# Editing a minibinder against a DUF218 domain protein

The target, a DUF218 domain-containing protein from Corynebacterium: MPLTIQAIIATGIAAAQALSSTNPIGDIASEISASPKDSTLTTAHASAFAGAPIVILGARLNPDCAPAGVLNSRLDRAAAFVRLHPANRVIVTGGATQGGCFTEAQTMDSLLRARLVVNPIIQEGASSSTVENARNVDRIIPDTPSVLISSQDHLPRAMKNFADVGIRTFPVAAF

The starting binder, 63 residues long: MEKLDKAFQEKLLKEIEDKIKKSKKPVHKKEYQELYKMLEKAKDHDEAEDVLDDFKSFPADTE

Folding the sequences together gives this model.
Amino acid sequence: MPLTIQAIIATGIAAAQALSSTNPIGDIASEISASPKDSTLTTAHASAFAGAPIVILGARLNPDCAPAGVLNSRLDRAAAFVRLHPANRVIVTGGATQGGCFTEAQTMDSLLRARLVVNPIIQEGASSSTVENARNVDRIIPDTPSVLISSQDHLPRAMKNFADVGIRTFPVAAF
Amino acid sequence: MEKLDKAFQEKLLKEIEDKIKKSKKPVHKKEYQELYKMLEKAKDHDEAEDVLDDFKSFPADTE
């Protein structure tokens, strides 16, 4: 496809009209939740996430307060994802679960900034469990459909915990 | 809120206990002891799964 300015503009207009005239965001979210396996969440639904909060789940720090490997993987995936949505609020959630360390949320904020994330970041630093992550994030963004970033094996349980407090989530898996 | 699976809890307690016994570094032993206590206090299956996630993520077996 030749990348003329007029062709790029026409393509953007047609895509916007198709999105506005087809399914509401809620219907798209239901399909993603039922079939979370492919790149549909990362590519075809990027415009559906305009303005959606991006929630990143913490993990227990090592005794020396360094992030565990799984936390680094989540942060790597999150940094790549949020670059597509630089204006969206990011919520990092996790408390002081390792004695003598900063909260997981504070550590995650710093490590995202080191990865050049420019998004506004809200720290939720009182949680000590995935259930509490969901409950405390709900107090910040009540009933707000959100992107949820965590490890692949953690996401099914975490998504249920968020649904239980009324937050519909769209998963972004770290490996 | 899922009810705690006692067989799951007892199996994981045993795995953590084995790590406590095999740990040579005091800091690793203390961390496994803390995970053991957290699992003993788990009130539902979600809390027990959180402890499993913490146990799997701790890299004390890499020497």

The target site combines loop residues, including Arg60, Asn62, Pro63 and Gln98, with helical ones, including Val70, Thr130, Val131 and Arg157. The binder faces it with its second and third helices. All structures and binding outcomes here are computed, not measured.

Each mutant is built on the best design so far and compared with it. Edits are always in the binder and carry forward only where stated.

## Mutant 1

What is the effect of Asp46Asn/Asp50Glu on binding? Predicted binding suffers badly, and no reliable pose emerges. In helix 3, Asp46 lies against target Val131, while Asp50 hydrogen-bonds to target Thr130 and forms a salt bridge with Arg157. Neutralising one acid and lengthening the other may upset a precise fit.

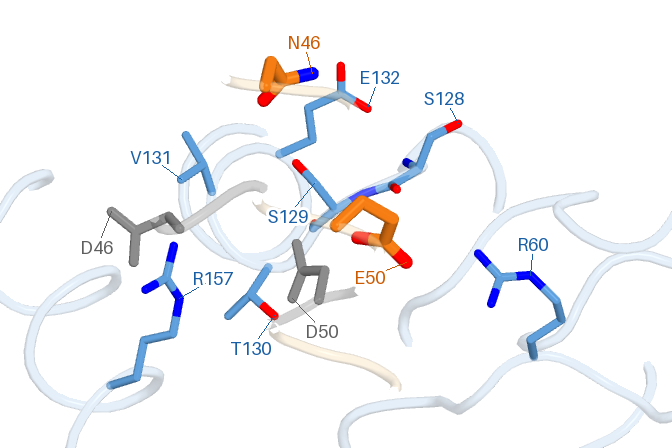
Asp46Asn/Asp50Glu near Thr130, Val131 and Arg157, with old side chains gray, new ones orange and target residues blue. Only one of the repeated predictions is pictured each time, with dashes for its possible hydrogen bonds; the text follows the consensus of the predictions, so the two can differ.

## Mutant 2

Would Glu49Pro/Asp53Asn compromise the binder's hold? Yes, severely, the prediction suggests. Both original acids meet target Arg157, Glu49 by packing and Asp53 by a salt bridge. The mutant finds no dependable pose, perhaps because proline disrupts helix 3 and asparagine lacks the charge.

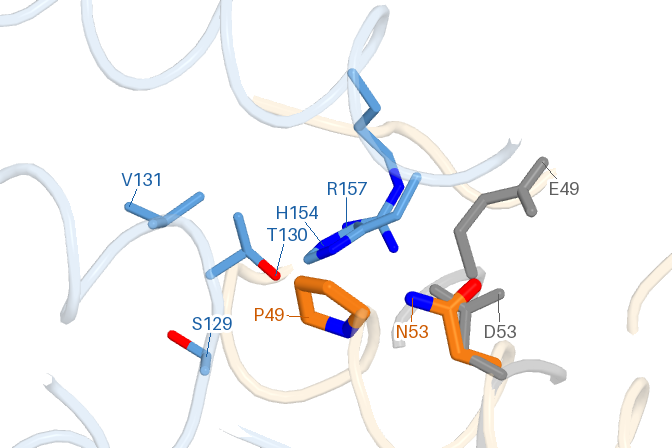
Glu49Pro/Asp53Asn overlaid on the earlier pose, near target His154 and Arg157.

## Mutant 3

Is binding lost with Glu34Asn/Ser57Ala? No, the model predicts a gain. Position 34, in helix 2, only grazes target Arg60 before and after. Ser57 packs against target Val70, whereas alanine just brushes it and Ala68. These contacts don't explain the gain, though alanine may stabilise helix 3. Both edits are kept.

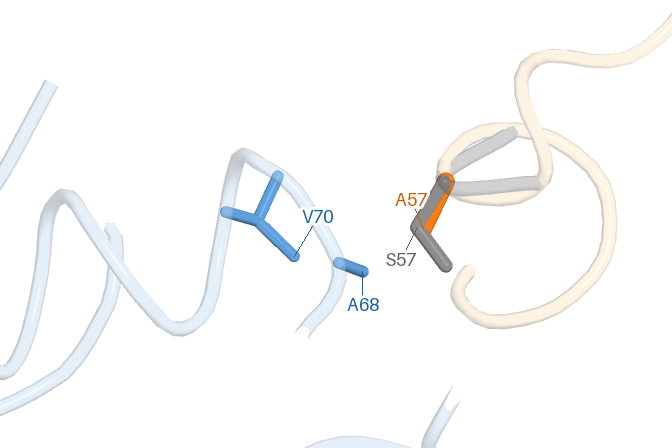
Ser57Ala beside target Ala68 and Val70.

## Mutant 4

Which way does affinity move with Asp50Phe/Phe58Leu? Sharply downward in the prediction, with no convincing pose. Phenylalanine cannot reproduce Asp50's polar bonds to target Thr130 and Arg157. Further along helix 3, leucine replaces the ring that rests on target Pro63. Either change could be responsible.

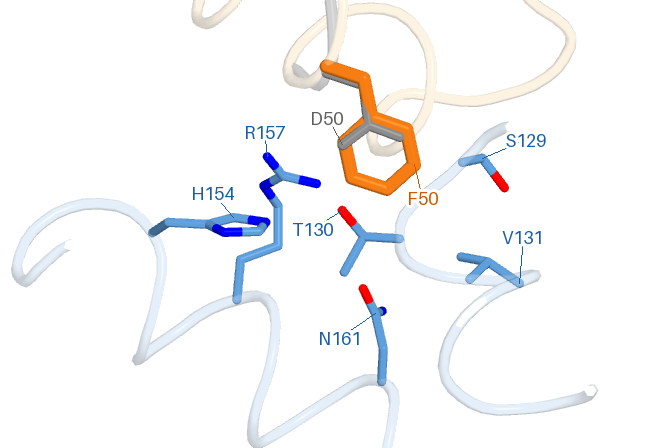
Asp50Phe overlaid on the earlier pose, near target Thr130 and Arg157.

## Mutant 5

What does Met38Phe/Lys56Arg do to affinity? It greatly lowers the predicted value. Phe38, in helix 2, extends methionine's contact with target Arg60 to Thr97 and Gln98, but Arg56 loses lysine's salt bridge to target Asp153. The pose shifts, pulling binder Val27 and Glu31 off target Pro63 and breaking Glu31's bridge to Arg60. New contacts elsewhere apparently cannot compensate.

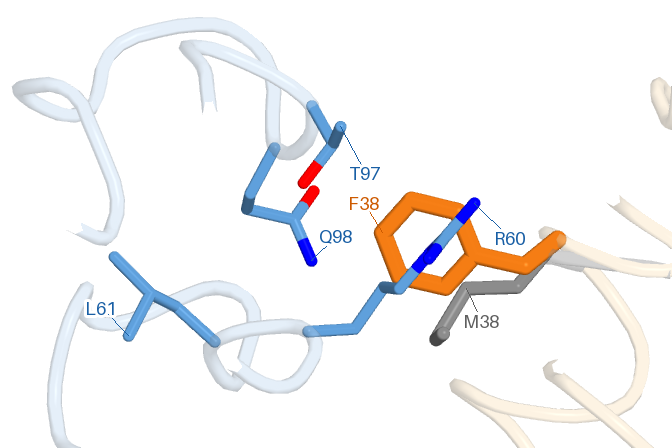
Met38Phe near target Arg60, Thr97 and Gln98, with the old binder overlaid on the new pose.

## Mutant 6

Which binds more tightly, Glu31Arg/Lys56Arg or the best design so far? The latter, by a wide computed margin. Arg31 hydrogen-bonds to target Asn62 and the Arg60 backbone, but gives up glutamate's salt bridge to Arg60 and bond to Gln98. Arg56 again barely reaches target Asp153, and binder Phe58 leaves Pro63. Losing both charge pairs probably matters.

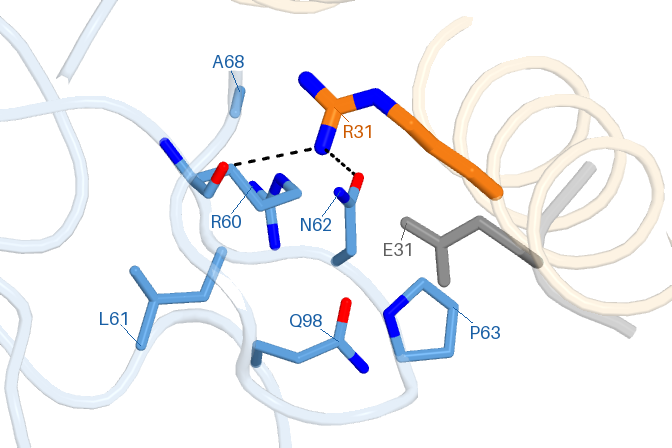
Glu31Arg among target Arg60, Asn62, Pro63 and Gln98.

## Mutant 7

How does Met1Tyr/Asp53Val affect binding? Very unfavourably in the model, which yields no trustworthy pose. Met1, in the opening loop, only skims target Val131 and Arg135. Valine removes Asp53's possible repulsion from target Asp153, but also its salt bridge to Arg157, plausibly the greater consideration.

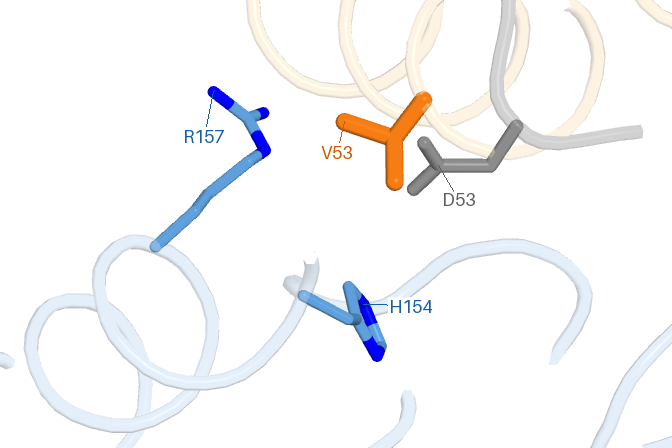
Asp53Val near target His154 and Arg157.

## Mutant 8

Is Glu49Gly/Asp54Glu likely to loosen the hold? Yes, a much weaker hold is predicted, with no settled pose. Glycine removes the side chain lying against target Arg157 and may destabilise helix 3. Glutamate keeps Asp54's charge, but its length may fit poorly against target Arg60.

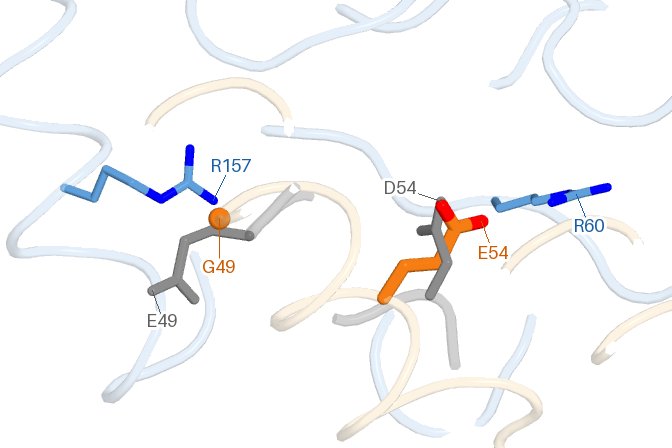
Glu49Gly/Asp54Glu with target Arg157 and Arg60.

## Mutant 9

Does Val27Leu/Phe58Asn cost any binding? Yes, predicted binding declines steeply, and the pose moves. Both original residues touch target Pro63. Leu27 still does so from helix 2, but Asn58 has no lasting target contact. Aromatic rings pack well against proline, so losing phenylalanine is the likelier cause.

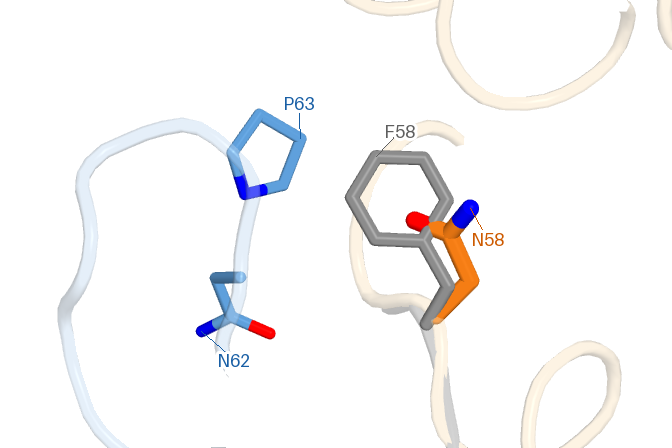
Phe58Asn beside target Asn62 and Pro63.

## Mutant 10

Where does affinity go with Glu47Lys/Pro59Lys? Upward, according to the prediction. Glu47 has no steady partner, whereas Lys47 hydrogen-bonds to the backbone of target Ser128. Lys59 drops proline's faint touch on target Asn62, yet binder Asp61 now bonds to Asn62 and the Gly69 backbone and packs against Ala68. Removing proline may let the end of helix 3 settle into place. Both edits are kept.

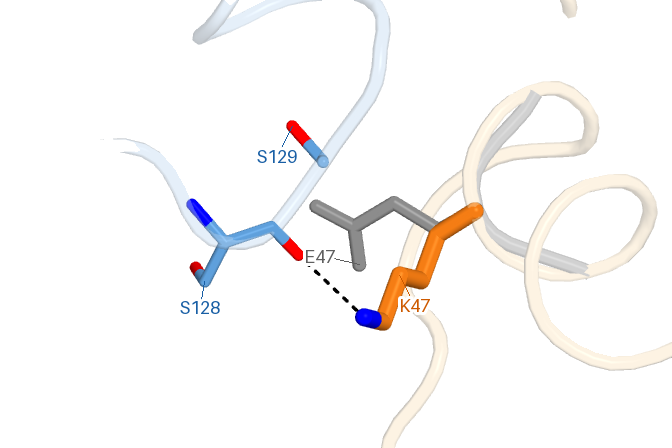
Glu47Lys beside target Ser128 and Ser129.

## Mutant 11

What does Leu35Arg/Asp50Gln do to affinity? Predicted affinity falls far, and the pose becomes uncertain. Leu35, in helix 2, lightly touches target Arg60, which an arginine could repel. Glutamine is longer than Asp50 and cannot form its salt bridge with target Arg157.

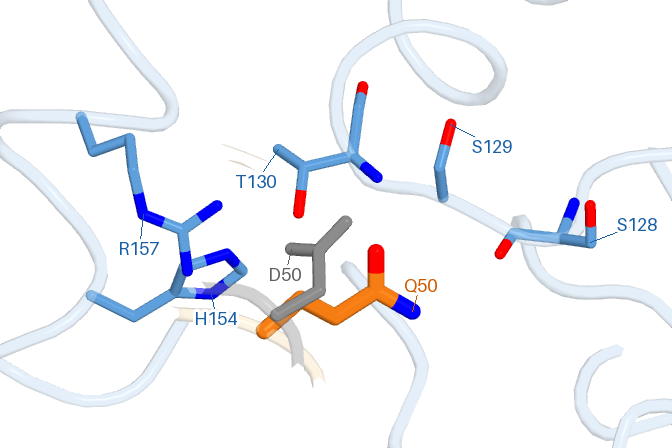
Asp50Gln overlaid on the earlier pose, near target Thr130 and Arg157.

## Mutant 12

Does Asn34Glu/Lys59Pro or the best design so far bind more tightly? The best design so far is predicted to be much tighter. With these starting residues restored, Glu34 still only grazes target Arg60, Pro59 brushes target Asn62, and binder Asp61 loses its bond to Asn62. This fits the idea that proline misplaces the helix end, although position 34 may contribute.

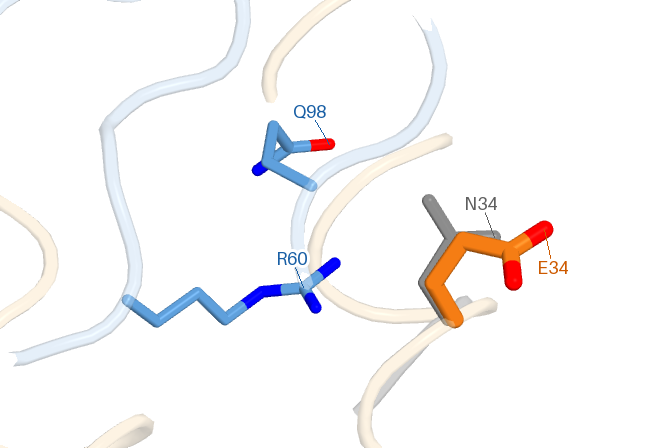
Asn34Glu near target Arg60 and Gln98.

## Mutant 13

How does binding respond to Asp46Tyr/Phe58Lys? It deteriorates greatly in the model, leaving no credible pose. Asp46 packs against target Val131, bonds through its backbone to Arg157 and by now also bonds to Asn161. Tyrosine may be too bulky there, while lysine removes the aromatic face from target Pro63.

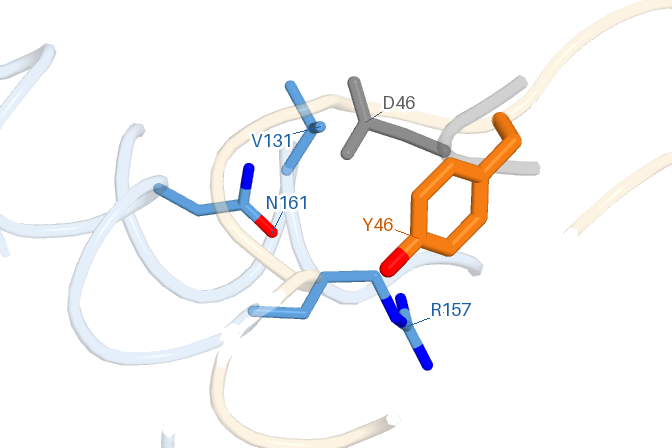
Asp46Tyr overlaid on the earlier pose, near target Val131, Arg157 and Asn161.

## Mutant 14

Would Glu2Ser/Asp61Tyr weaken the hold? Yes, a weaker hold is expected. Ser2 loses glutamate's marginal contact with target Lys160. Tyr61 packs against target Asn62 and bonds to Asp64, replacing aspartate's hydrogen bonds to Asn62 and the Gly69 backbone. That seems a poor exchange.

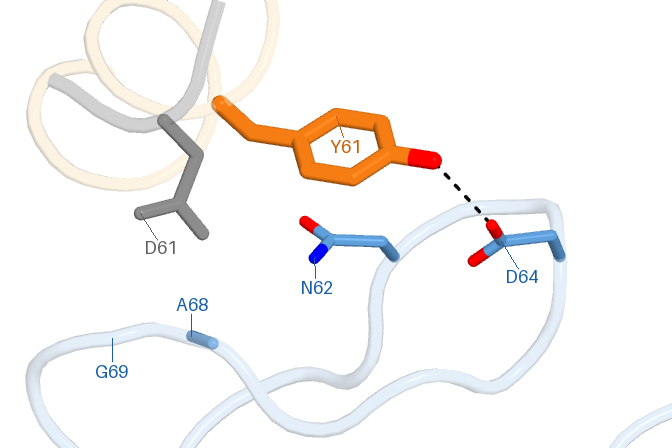
Asp61Tyr among target Asn62, Asp64, Ala68 and Gly69.

## Mutant 15

Is binding lost with Glu2Lys/Phe58Leu? Yes, predicted binding drops heavily, and no reliable pose remains. Lys2 could repel target Lys160, but the original contact is slight. Leucine's poorer cover of target Pro63 seems the stronger suspect.

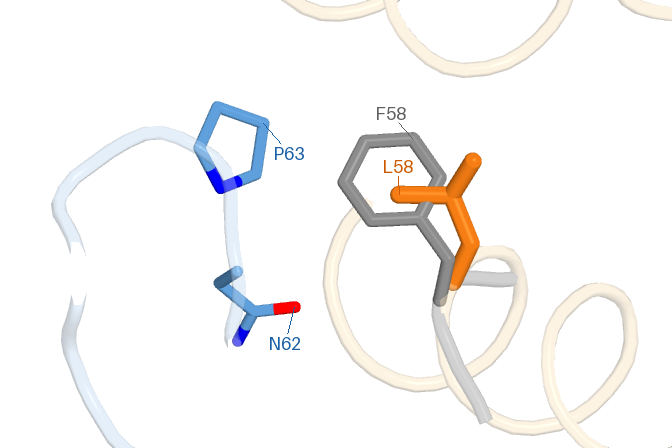
Phe58Leu overlaid on the earlier pose, beside target Asn62 and Pro63.

## Mutant 16

In which direction does Glu31Lys/Asp46Glu move affinity? Far downward, as computed, with the pose unresolved. Lysine puts a positive charge where Glu31 pairs with target Arg60. Glutamate preserves Asp46's charge but may overreach its place by target Val131 and Asn161.

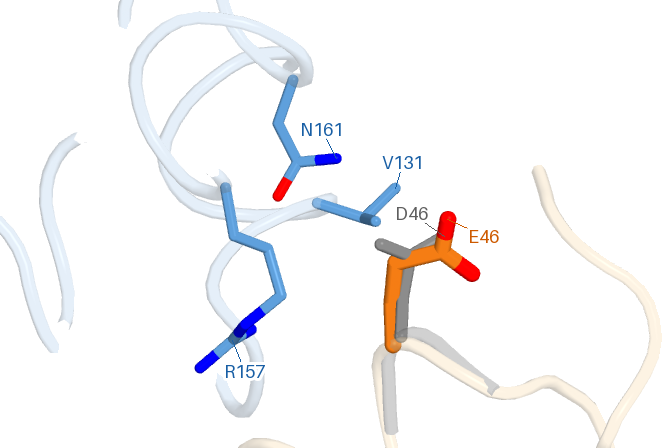
Asp46Glu overlaid on the earlier pose, near target Val131, Arg157 and Asn161.

## Mutant 17

What happens to affinity with Glu31Val/Asp61Tyr? It is predicted to plunge, and no dependable pose is found. Valine cannot make Glu31's polar bonds to target Arg60 and Gln98. Asp61Tyr accompanies a smaller decline in mutant 14, suggesting that losing Glu31 adds to the damage.

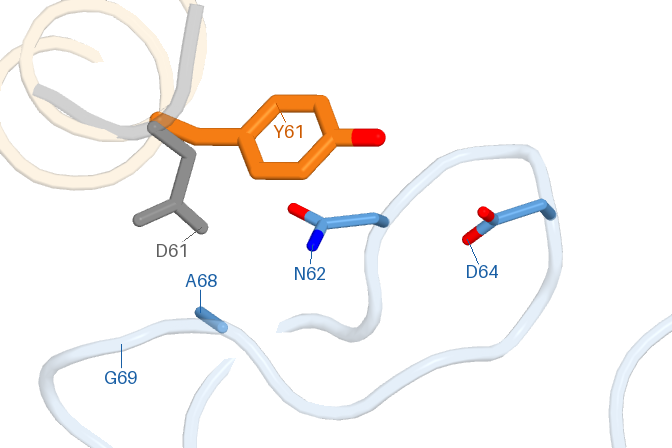
Asp61Tyr near target Asn62, Ala68 and Gly69.

## Mutant 18

Which holds the target more tightly, Phe58Tyr/Asp61Ala or the best design so far? The best design so far, by a large predicted margin. Tyr58 keeps the contact with target Pro63 and adds Asn62. Ala61 still touches target Ala68 but loses the hydrogen bonds to Asn62 and Gly69. That loss may explain the result, though tyrosine's hydroxyl could also interfere.

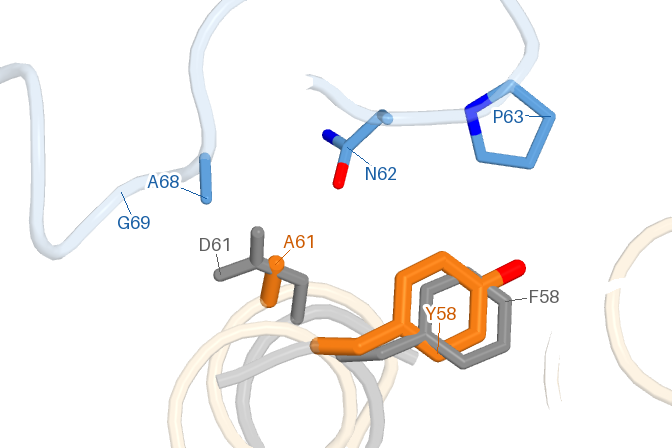
Phe58Tyr/Asp61Ala with target Asn62, Pro63, Ala68 and Gly69.

## What this target wants from a binder

The overall best is mutant 10, carrying Glu34Asn/Glu47Lys/Ser57Ala/Pro59Lys. It has a confidently modelled interface and is predicted to bind far better than the start.

Its sequence: MEKLDKAFQEKLLKEIEDKIKKSKKPVHKKEYQNLYKMLEKAKDHDKAEDVLDDFKAFKADTE

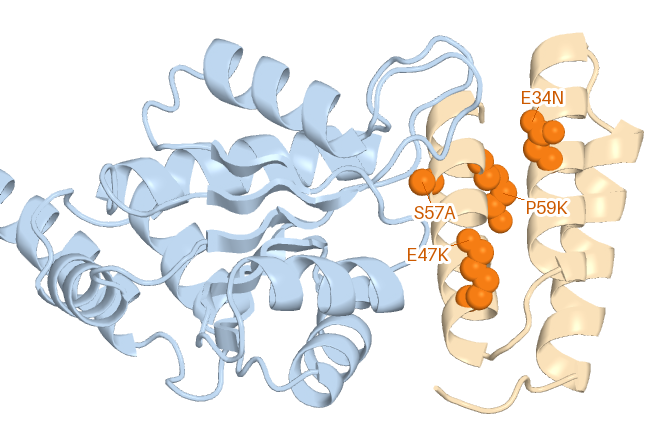
The final complex, with the target pale blue, the binder pale orange and side chains that differ from the start as orange spheres.

Because the edits come in pairs, individual roles are inferred. The predictions favour an acidic face on helix 3: Asp50 and Asp53 pair with target Arg157, and Glu49 packs against it. Short aspartates appear to suit position 50, by target Thr130, and position 46, by Val131 and Asn161. Target Arg60 is met by binder Glu31 and Asp54, while Pro63 takes nonpolar cover from Val27 and the ring of Phe58.

At the edges, the predictions favour Lys47 reaching the target's Ser128 backbone, and Asp61 bonding to target Asn62 and Gly69. Asn34, Ala57 and Lys59 touch the target little and may help indirectly.

They argue against neutralising or lengthening the central aspartates, placing positive charge opposite Arg60, replacing Phe58 or Asp61, swapping Lys56 for arginine, and putting proline or glycine into helix 3.